The binder covered an exposed strand edge and the neighbouring sheet surface of the SbsA Ig-like domain-containing protein from Thermanaerothrix, where hydrophobic side chains lay beside several basic ones. The second strand of this 69-residue minibinder paired with that edge, and its helix lay along a nearby target strand. All structures and outcomes described here were computed predictions, and none was checked by experiment.

Target sequence: MLRYHPLQPDPDALPPSQVRFKSVKVEPWPEGRKVRVLMDITPFQQPPNIEVTITDLEGHEITSAHIIENVDYRLVITLHLRKIVPQTQYRLIVRMIYPDVGAVDEQSLIFELLPPPEA

Starting binder sequence: MEKIKYVLNLVYRYDRPEDEGEGGSEIFIQIIEFDFDADESDEEIEEVIEDNREDFREAVEEYLRRRRQ

Here is the predicted structure of the unmutated complex.
């Protein structure tokens, strides 16, 4: 059985304490209740755990997920904002975590869902 | 709201064409743990899963195209 392998050995791969997010973006879904989170990260010697959380602006969690193992430095995950929420702005928080080091990077941004039809 | 954890294992097998050297297969994996609300319907969960299956497939296919350049 072939074991998965990262993209390929990368001479620029960084040790856990140095792996970082290079960019983080949110793409709201056209129908409004889903968002795609796109993350580029630095090359890594070991795949990190990625914690992805969406909160309201007061910090109440709406949804979350963890990417535990991956094969690419470009990560895509779709999250569902199931509940009807009264606000139009949300906070994305992404954390890069290694169990034996802790959180080595964190990024956050504010995003909006697509607006309702104009009144 | 009570949450449940759902672990999604995404696996893509790429069989190298014979003319790419020694052939064989490569396995690509992404494991995602979602925190769903306990009252989330099976249909909503399946939709999230399918969206993420498609995202993963596209990411692997893009990587394979980039690698061959």
């Amino acid at each position: 059985m072939l074991r998965y392998h990262p993209l390929q050995p990368d001479p620029d791969a960084l040790p856990p304490s140095q792996v970082r997010f290079k960019s983080v973006k949110v793409e709201p879904w056209p129908e409004g209740r889903k968002v795609r989170v796109l993350m580029d990260i630095t090359p890594f010697q070991q795949p990190p755990n990625i914690e992805v959380t969406i909160t309201d602006l007061e910090g109440h969690e709406i949804t979350s997920a963890h990417i535990i193992e991956n094969v690419d430095y470009r990560l895509v995950i779709t999250l569902h904002l199931r509940k009807i929420v009264p606000q139009t702005q949300y906070r994305l928080i992404v954390r890069m975590i290694y169990p034996d080091v802790g959180a080595v990077d964190e990024q956050s941004l504010i995003f909006e869902l697509l607006p309702p039809p104009e009144a | 709201m009570e949450k449940i954890k759902y672990v999604l294992n995404l696996v893509y097998r790429y069989d190298r064409p014979e003319d790419e050297g020694e052939g064989g297969s490569e396995i690509f994996i992404q494991i995602i743990e979602f925190d769903f609300d306990a009252d989330e319907s099976d249909e909503e969960i399946e939709e999230v899963i399918e969206d993420n299956r498609e995202d993963f497939r596209e990411a692997v296919e893009e990587y394979l195209r980039r690698r061959r350049q």

The first mutant, with threonine in place of Ala59, was modelled as a seemingly stronger binder and became the incumbent, the best design so far. On the binder's helix, alanine had made no lasting contact, whereas threonine grazed target Val71, Asp72, Arg74 and Val76. The larger side chain may have filled a small gap.

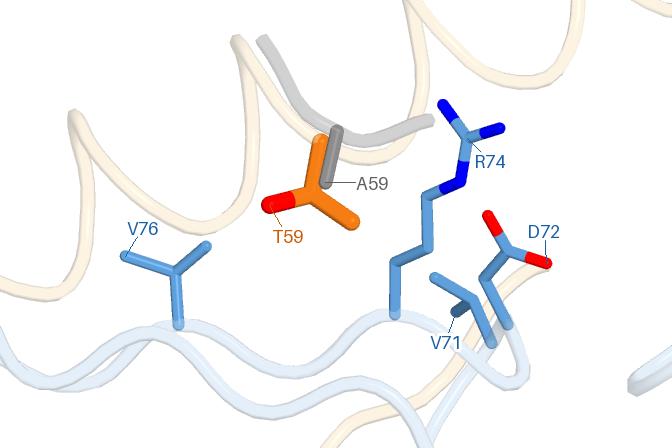
Threonine (orange) in place of Ala59 (gray), with target Val71, Asp72, Arg74 and Val76 in blue. In every panel, a dashed line is a polar contact in that particular model; the discussion ignores those that don't recur across predictions.

Threonine in place of Asp35, on the pairing strand, was predicted to be beneficial and was kept. The backbone hydrogen bond to target Ser64 persisted, although a further bond to that serine disappeared. Aspartate had sat near target Glu61, so relief of charge repulsion probably helped. Elsewhere, binder Glu40 took over the salt bridge to target Arg82 from Glu44.

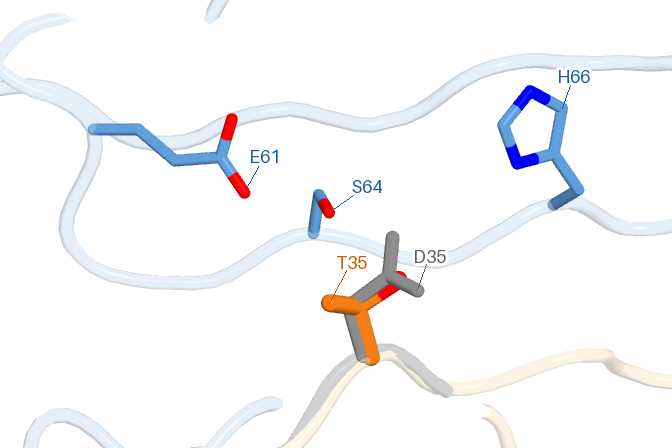
Threonine in place of Asp35, with target Glu61, Ser64 and His66.

The mutant with tyrosine in place of Glu44 was expected to bind more weakly than the incumbent and was dropped. The helix glutamate had hydrogen-bonded to target His80; tyrosine bonded to that residue's backbone and rested against it and target Arg82. The added packing apparently did not make up for removing an acid beside a basic patch.

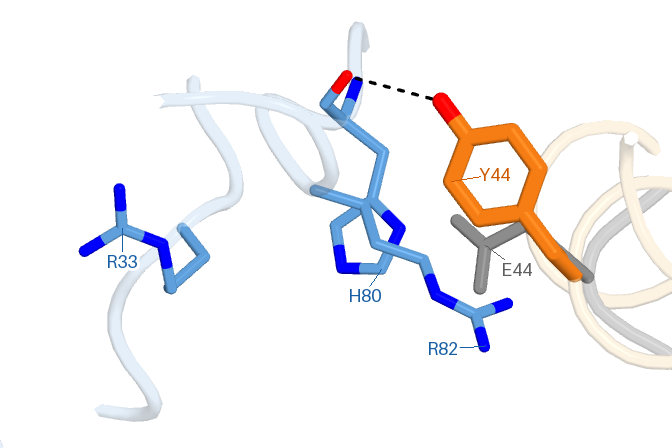
Tyrosine in place of Glu44, with target Arg33, His80 and Arg82.

Bearing isoleucine in place of Asp55, the binder was predicted to hold the target less strongly, so aspartate stayed. This helix position still touched target Val76 but lost its salt bridge to target Arg36 and its hydrogen bonds to Thr78, which a hydrocarbon side chain cannot supply. Backbone pairing with the target's N-terminus also disappeared.

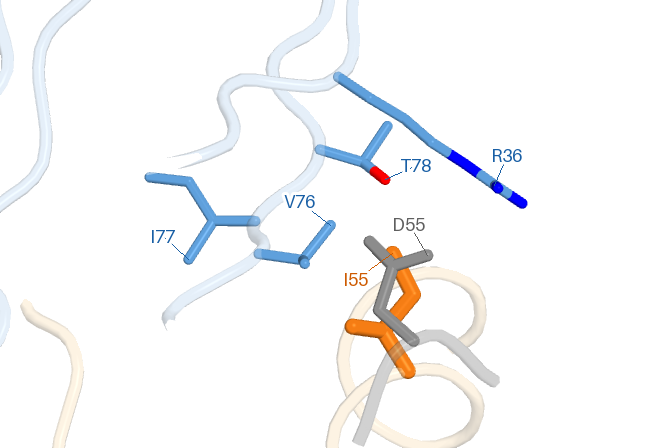
Isoleucine in place of Asp55, with target Arg36, Val76, Ile77 and Thr78.

Tryptophan in place of Glu40, with aspartate in place of Glu47, was a computed gain for binding, and both swaps were carried forward. In the binder's loop, tryptophan traded a salt bridge with target Arg82 for packing against His80 and Arg82. The shorter helix aspartate lost the bridge to target Lys34 and only brushed His80. The broad indole ring plausibly outweighed these losses, though this mutant did not separate the swaps.

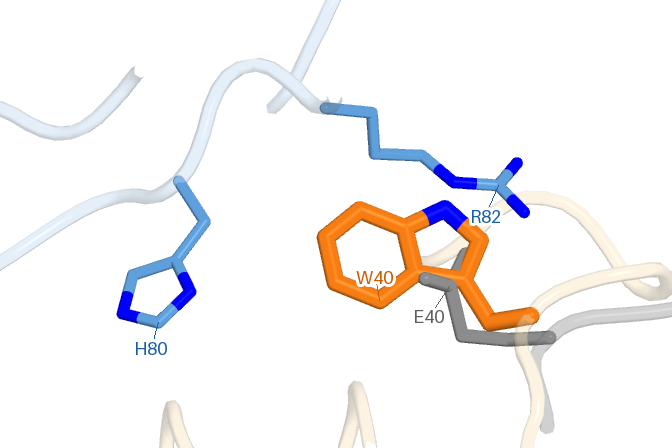
Tryptophan in place of Glu40, with target His80 and Arg82.

A mutant combining alanine in place of Gly24, threonine in place of Ile31 and phenylalanine in place of Glu44 was modelled as a far weaker binder and was discarded. Loop position 24 lost a faint contact with target Met1, and strand position 31 kept its contacts with target Ile68. Phenylalanine lay against target His80 but gave up the salt bridge that Glu44 had regained with target Arg82. As with tyrosine, losing the acid was a plausible cost.

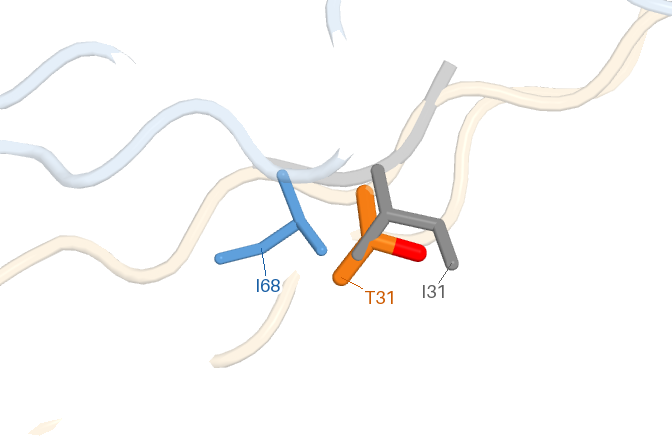
Threonine in place of Ile31, with target Ile68.

For threonine in place of Ile31, leucine in place of Phe34 and tyrosine in place of Asp47, the computed verdict was detrimental, and the incumbent stood. From the pairing strand, Phe34 had nestled against target Ala65, Ile77 and Leu79, whereas leucine only skimmed Ser64, Ala65 and Ile77. Contacts at binder positions 31 and 47 were unchanged, which suggested that poorer filling of this hydrophobic patch was responsible.

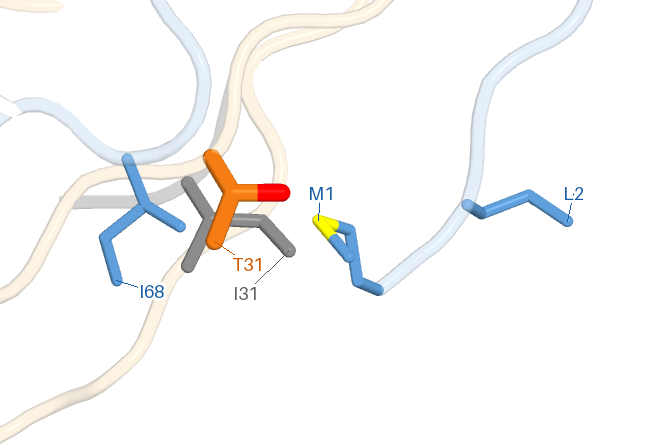
Threonine in place of Ile31, with target Met1, Leu2 and Ile68.

The mutant with leucine in place of Arg13, arginine in place of Gln30 and phenylalanine in place of Ile49 was predicted to bind more strongly than the incumbent and replaced it. On the pairing strand, Gln30 had touched target Ile67 and bonded to the Ile68 backbone. Arginine instead formed a salt bridge with target Asp72, lay against Leu75 and bonded to the Val76 backbone. Binder positions 13 and 49 had no stable target contact before or after, making arginine the likeliest contributor, although the pose also shifted.

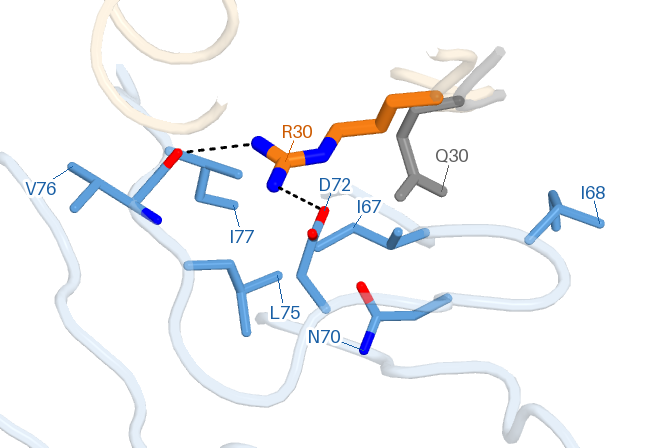
Arginine in place of Gln30, with target Ile67, Ile68, Asp72, Leu75 and Val76.

With tyrosine in place of Phe34 and serine in place of Asp37, the binder was expected to bind far less strongly, and neither swap was kept. Tyrosine retained contact with target Ala65 but lost Leu79, while neither residue at binder position 37 engaged the target. A polar hydroxyl may have suited the hydrophobic patch poorly, though contacts near the target's N-terminus also rearranged.

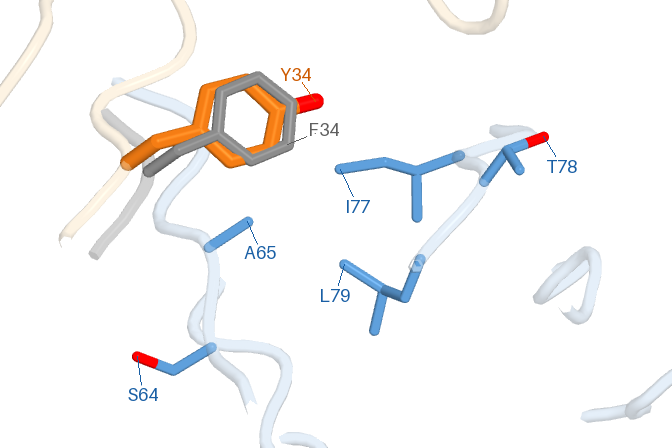
Tyrosine in place of Phe34, with target Ser64, Ala65, Ile77, Thr78 and Leu79.

Threonine in place of Ile31, on its own, was predicted to be roughly binding-neutral and was not adopted. Both residues touched target Ile68 and paired with it through the backbone, a bond that needs no particular side chain. This suggested that the earlier losses in mutants containing this swap came from its companions.

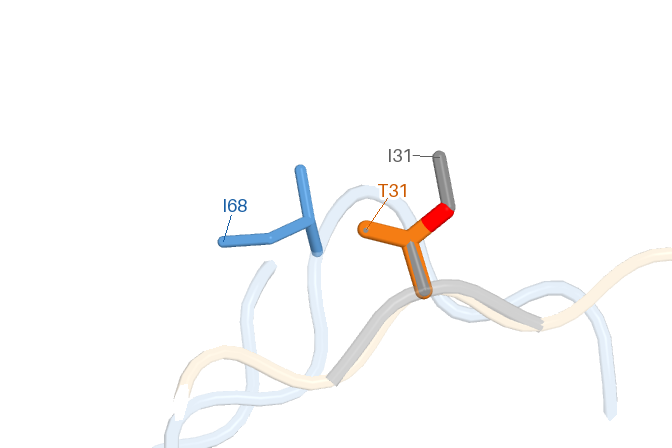
Threonine in place of Ile31, beside target Ile68.

With isoleucine in place of Arg16, threonine in place of Ile31 and arginine in place of Glu54, the modelled mutant seemed little different as a binder, and the incumbent remained. Neither Arg16 in the binder's loop nor Glu54 on its helix had engaged the target. The new isoleucine grazed target Arg3, the new arginine approached the like-charged target Arg36, and threonine preserved the contacts with target Ile68. The effects were presumably small or offsetting.

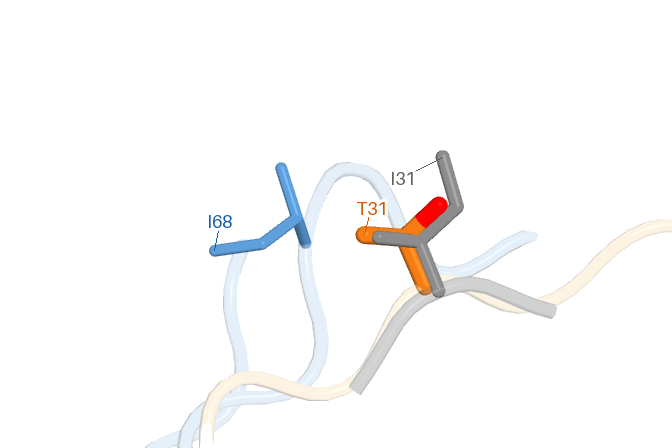
Threonine in place of Ile31, shown with target Ile68.

Asparagine in place of Ile32, methionine in place of Asp39, isoleucine in place of Asp47 and aspartate in place of Glu58 were together computed to be severely detrimental and were rejected. The mutant could not be placed reliably on the target, so its contacts were unknown. Previously, Ile32 had rested on target Ile67, while Asp39 and Glu58 had bridged to target Arg82 and Arg36, respectively. Disturbing packing and charge pairing at once may have undone the interface.

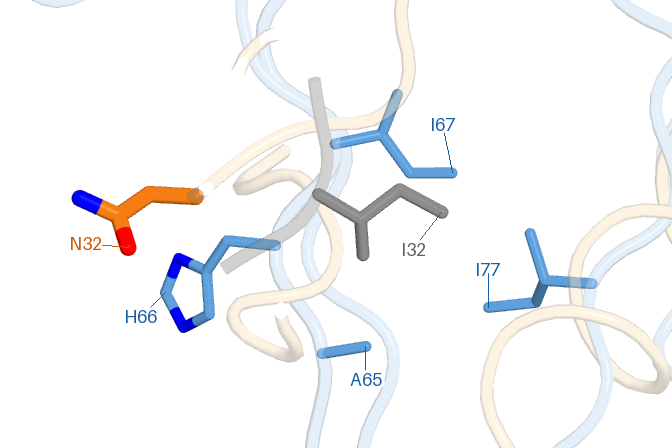
Asparagine in place of Ile32, overlaid on the incumbent's pose, with target Ala65, His66, Ile67 and Ile77.

The mutant with arginine in place of Glu44 and glutamate in place of Asp51 was predicted to bind far more weakly than the incumbent and was set aside. It too gave no dependable complex. Glu44 had paired with target Arg82, which an arginine would tend to repel. Asp51, on the helix, had bridged to target Lys34, touched Thr78 and hydrogen-bonded to His80, an arrangement that a longer acid might not fit. Either swap could have been responsible.

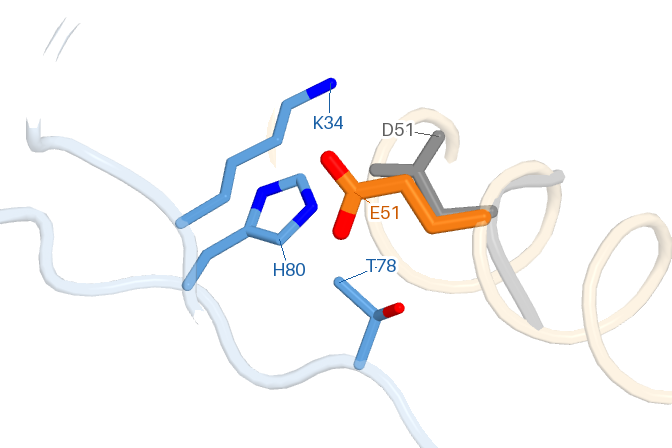
Glutamate in place of Asp51, overlaid on the incumbent's pose, with target Lys34, Thr78 and His80.

Carrying glycine in place of Glu22 and threonine in place of Ile31, the binder had essentially unchanged predicted strength, and the swaps were not retained. Loop position 22 made no persistent target contact in either form, and threonine again maintained the contacts with target Ile68.

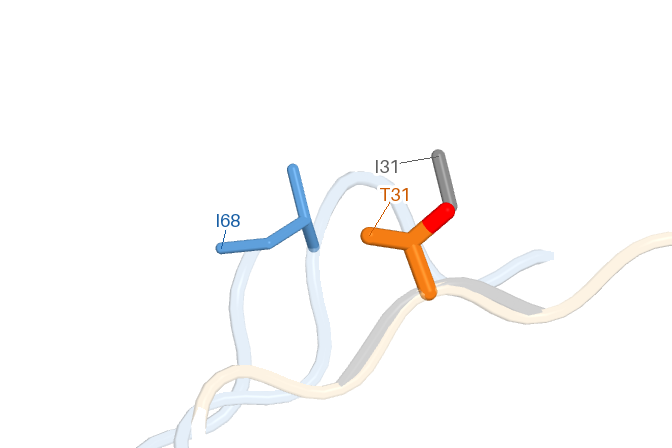
Threonine in place of Ile31, next to target Ile68.

Threonine in place of Trp40 was a large computed loss for binding, so tryptophan stayed. The ring had covered target His80 and Arg82, whereas the small threonine scarcely reached Arg82. Although contacts elsewhere also changed, this single swap supported the inference that tryptophan had driven the earlier gain.

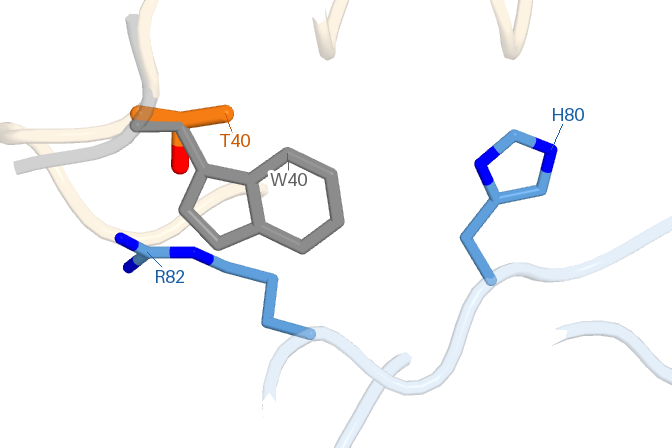
Threonine in place of Trp40, with target His80 and Arg82.

A mutant with valine in place of Ile4, isoleucine in place of Ser25, arginine in place of Glu54 and histidine in place of Tyr63 was modelled as a seemingly stronger binder and became the incumbent. Strand positions 4 and 25 remained without stable target contacts. Arg54 now leaned on target Trp29, despite the nearby charge of target Arg36. On the helix, histidine kept the tyrosine's contact with target Arg3 but lost those with Leu2 and His5. These mixed changes did not clearly explain the gain.

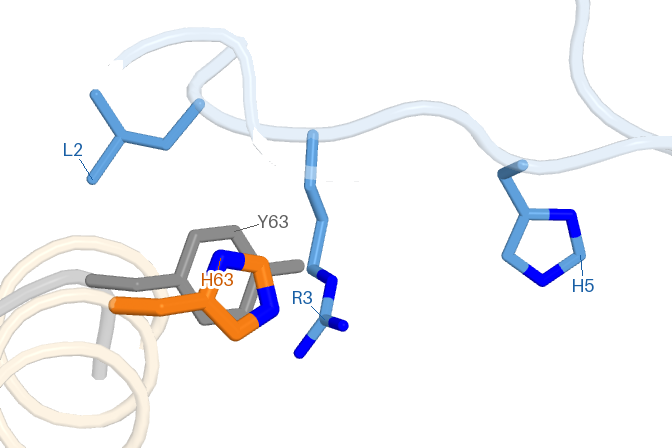
Histidine in place of Tyr63, with target Leu2, Arg3 and His5.

Leucine in place of Ile31 was predicted to be largely inconsequential, and isoleucine was retained. Like threonine, leucine preserved both backbone pairing and side-chain contact with target Ile68, consistent with a tolerant position.

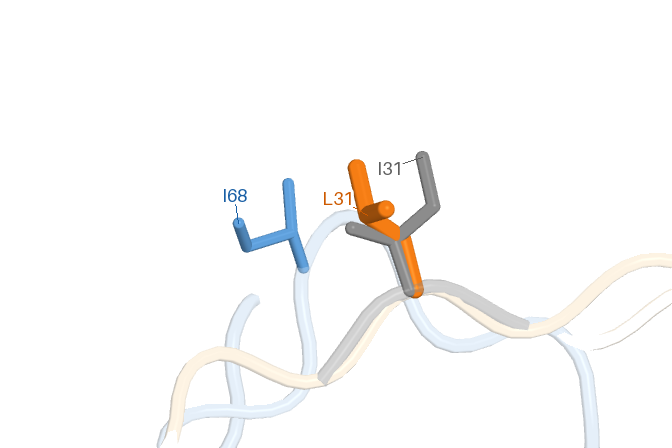
Leucine in place of Ile31, with target Ile68.

The best design overall was predicted to bind far better than the start, from which it differed by Val4, Leu13, Ile25, Arg30, Thr35, Trp40, Asp47, Phe49, Arg54, Thr59 and His63.

Final binder sequence: MEKVKYVLNLVYLYDRPEDEGEGGIEIFIRIIEFTFDADWSDEEIEDVFEDNRRDFRETVEEHLRRRRQ

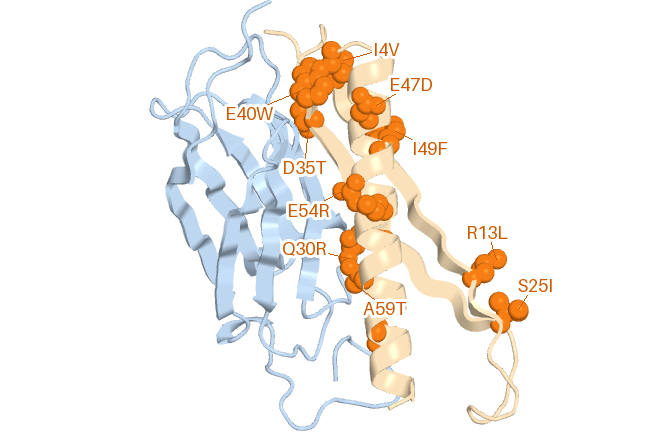
The final complex, with the target pale blue, the binder pale orange and side chains that differ from the start as orange spheres.

Overall, the predictions favored a binder strand paired through positions 31, 33 and 35 with the backbone of target Ile68, His66 and Ser64. Along it, they preferred phenylalanine at 34 and neutral threonine at 35, and, on evidence from combined swaps, arginine at 30 and a hydrophobic residue at 32; position 31 was permissive. Beyond the strand, they favored a large aromatic ring at 40 against target His80 and Arg82, threonine at 59, and acids at 44, 51 and 55 facing target Arg82, Lys34 and Arg36. They argued against a small residue at 40, a hydrophobic one at 55, removal of the acid at 44 and an acid near target Glu61. Leucine or tyrosine at 34 and a longer acid at 51 also appeared best avoided, although each was seen only alongside other swaps.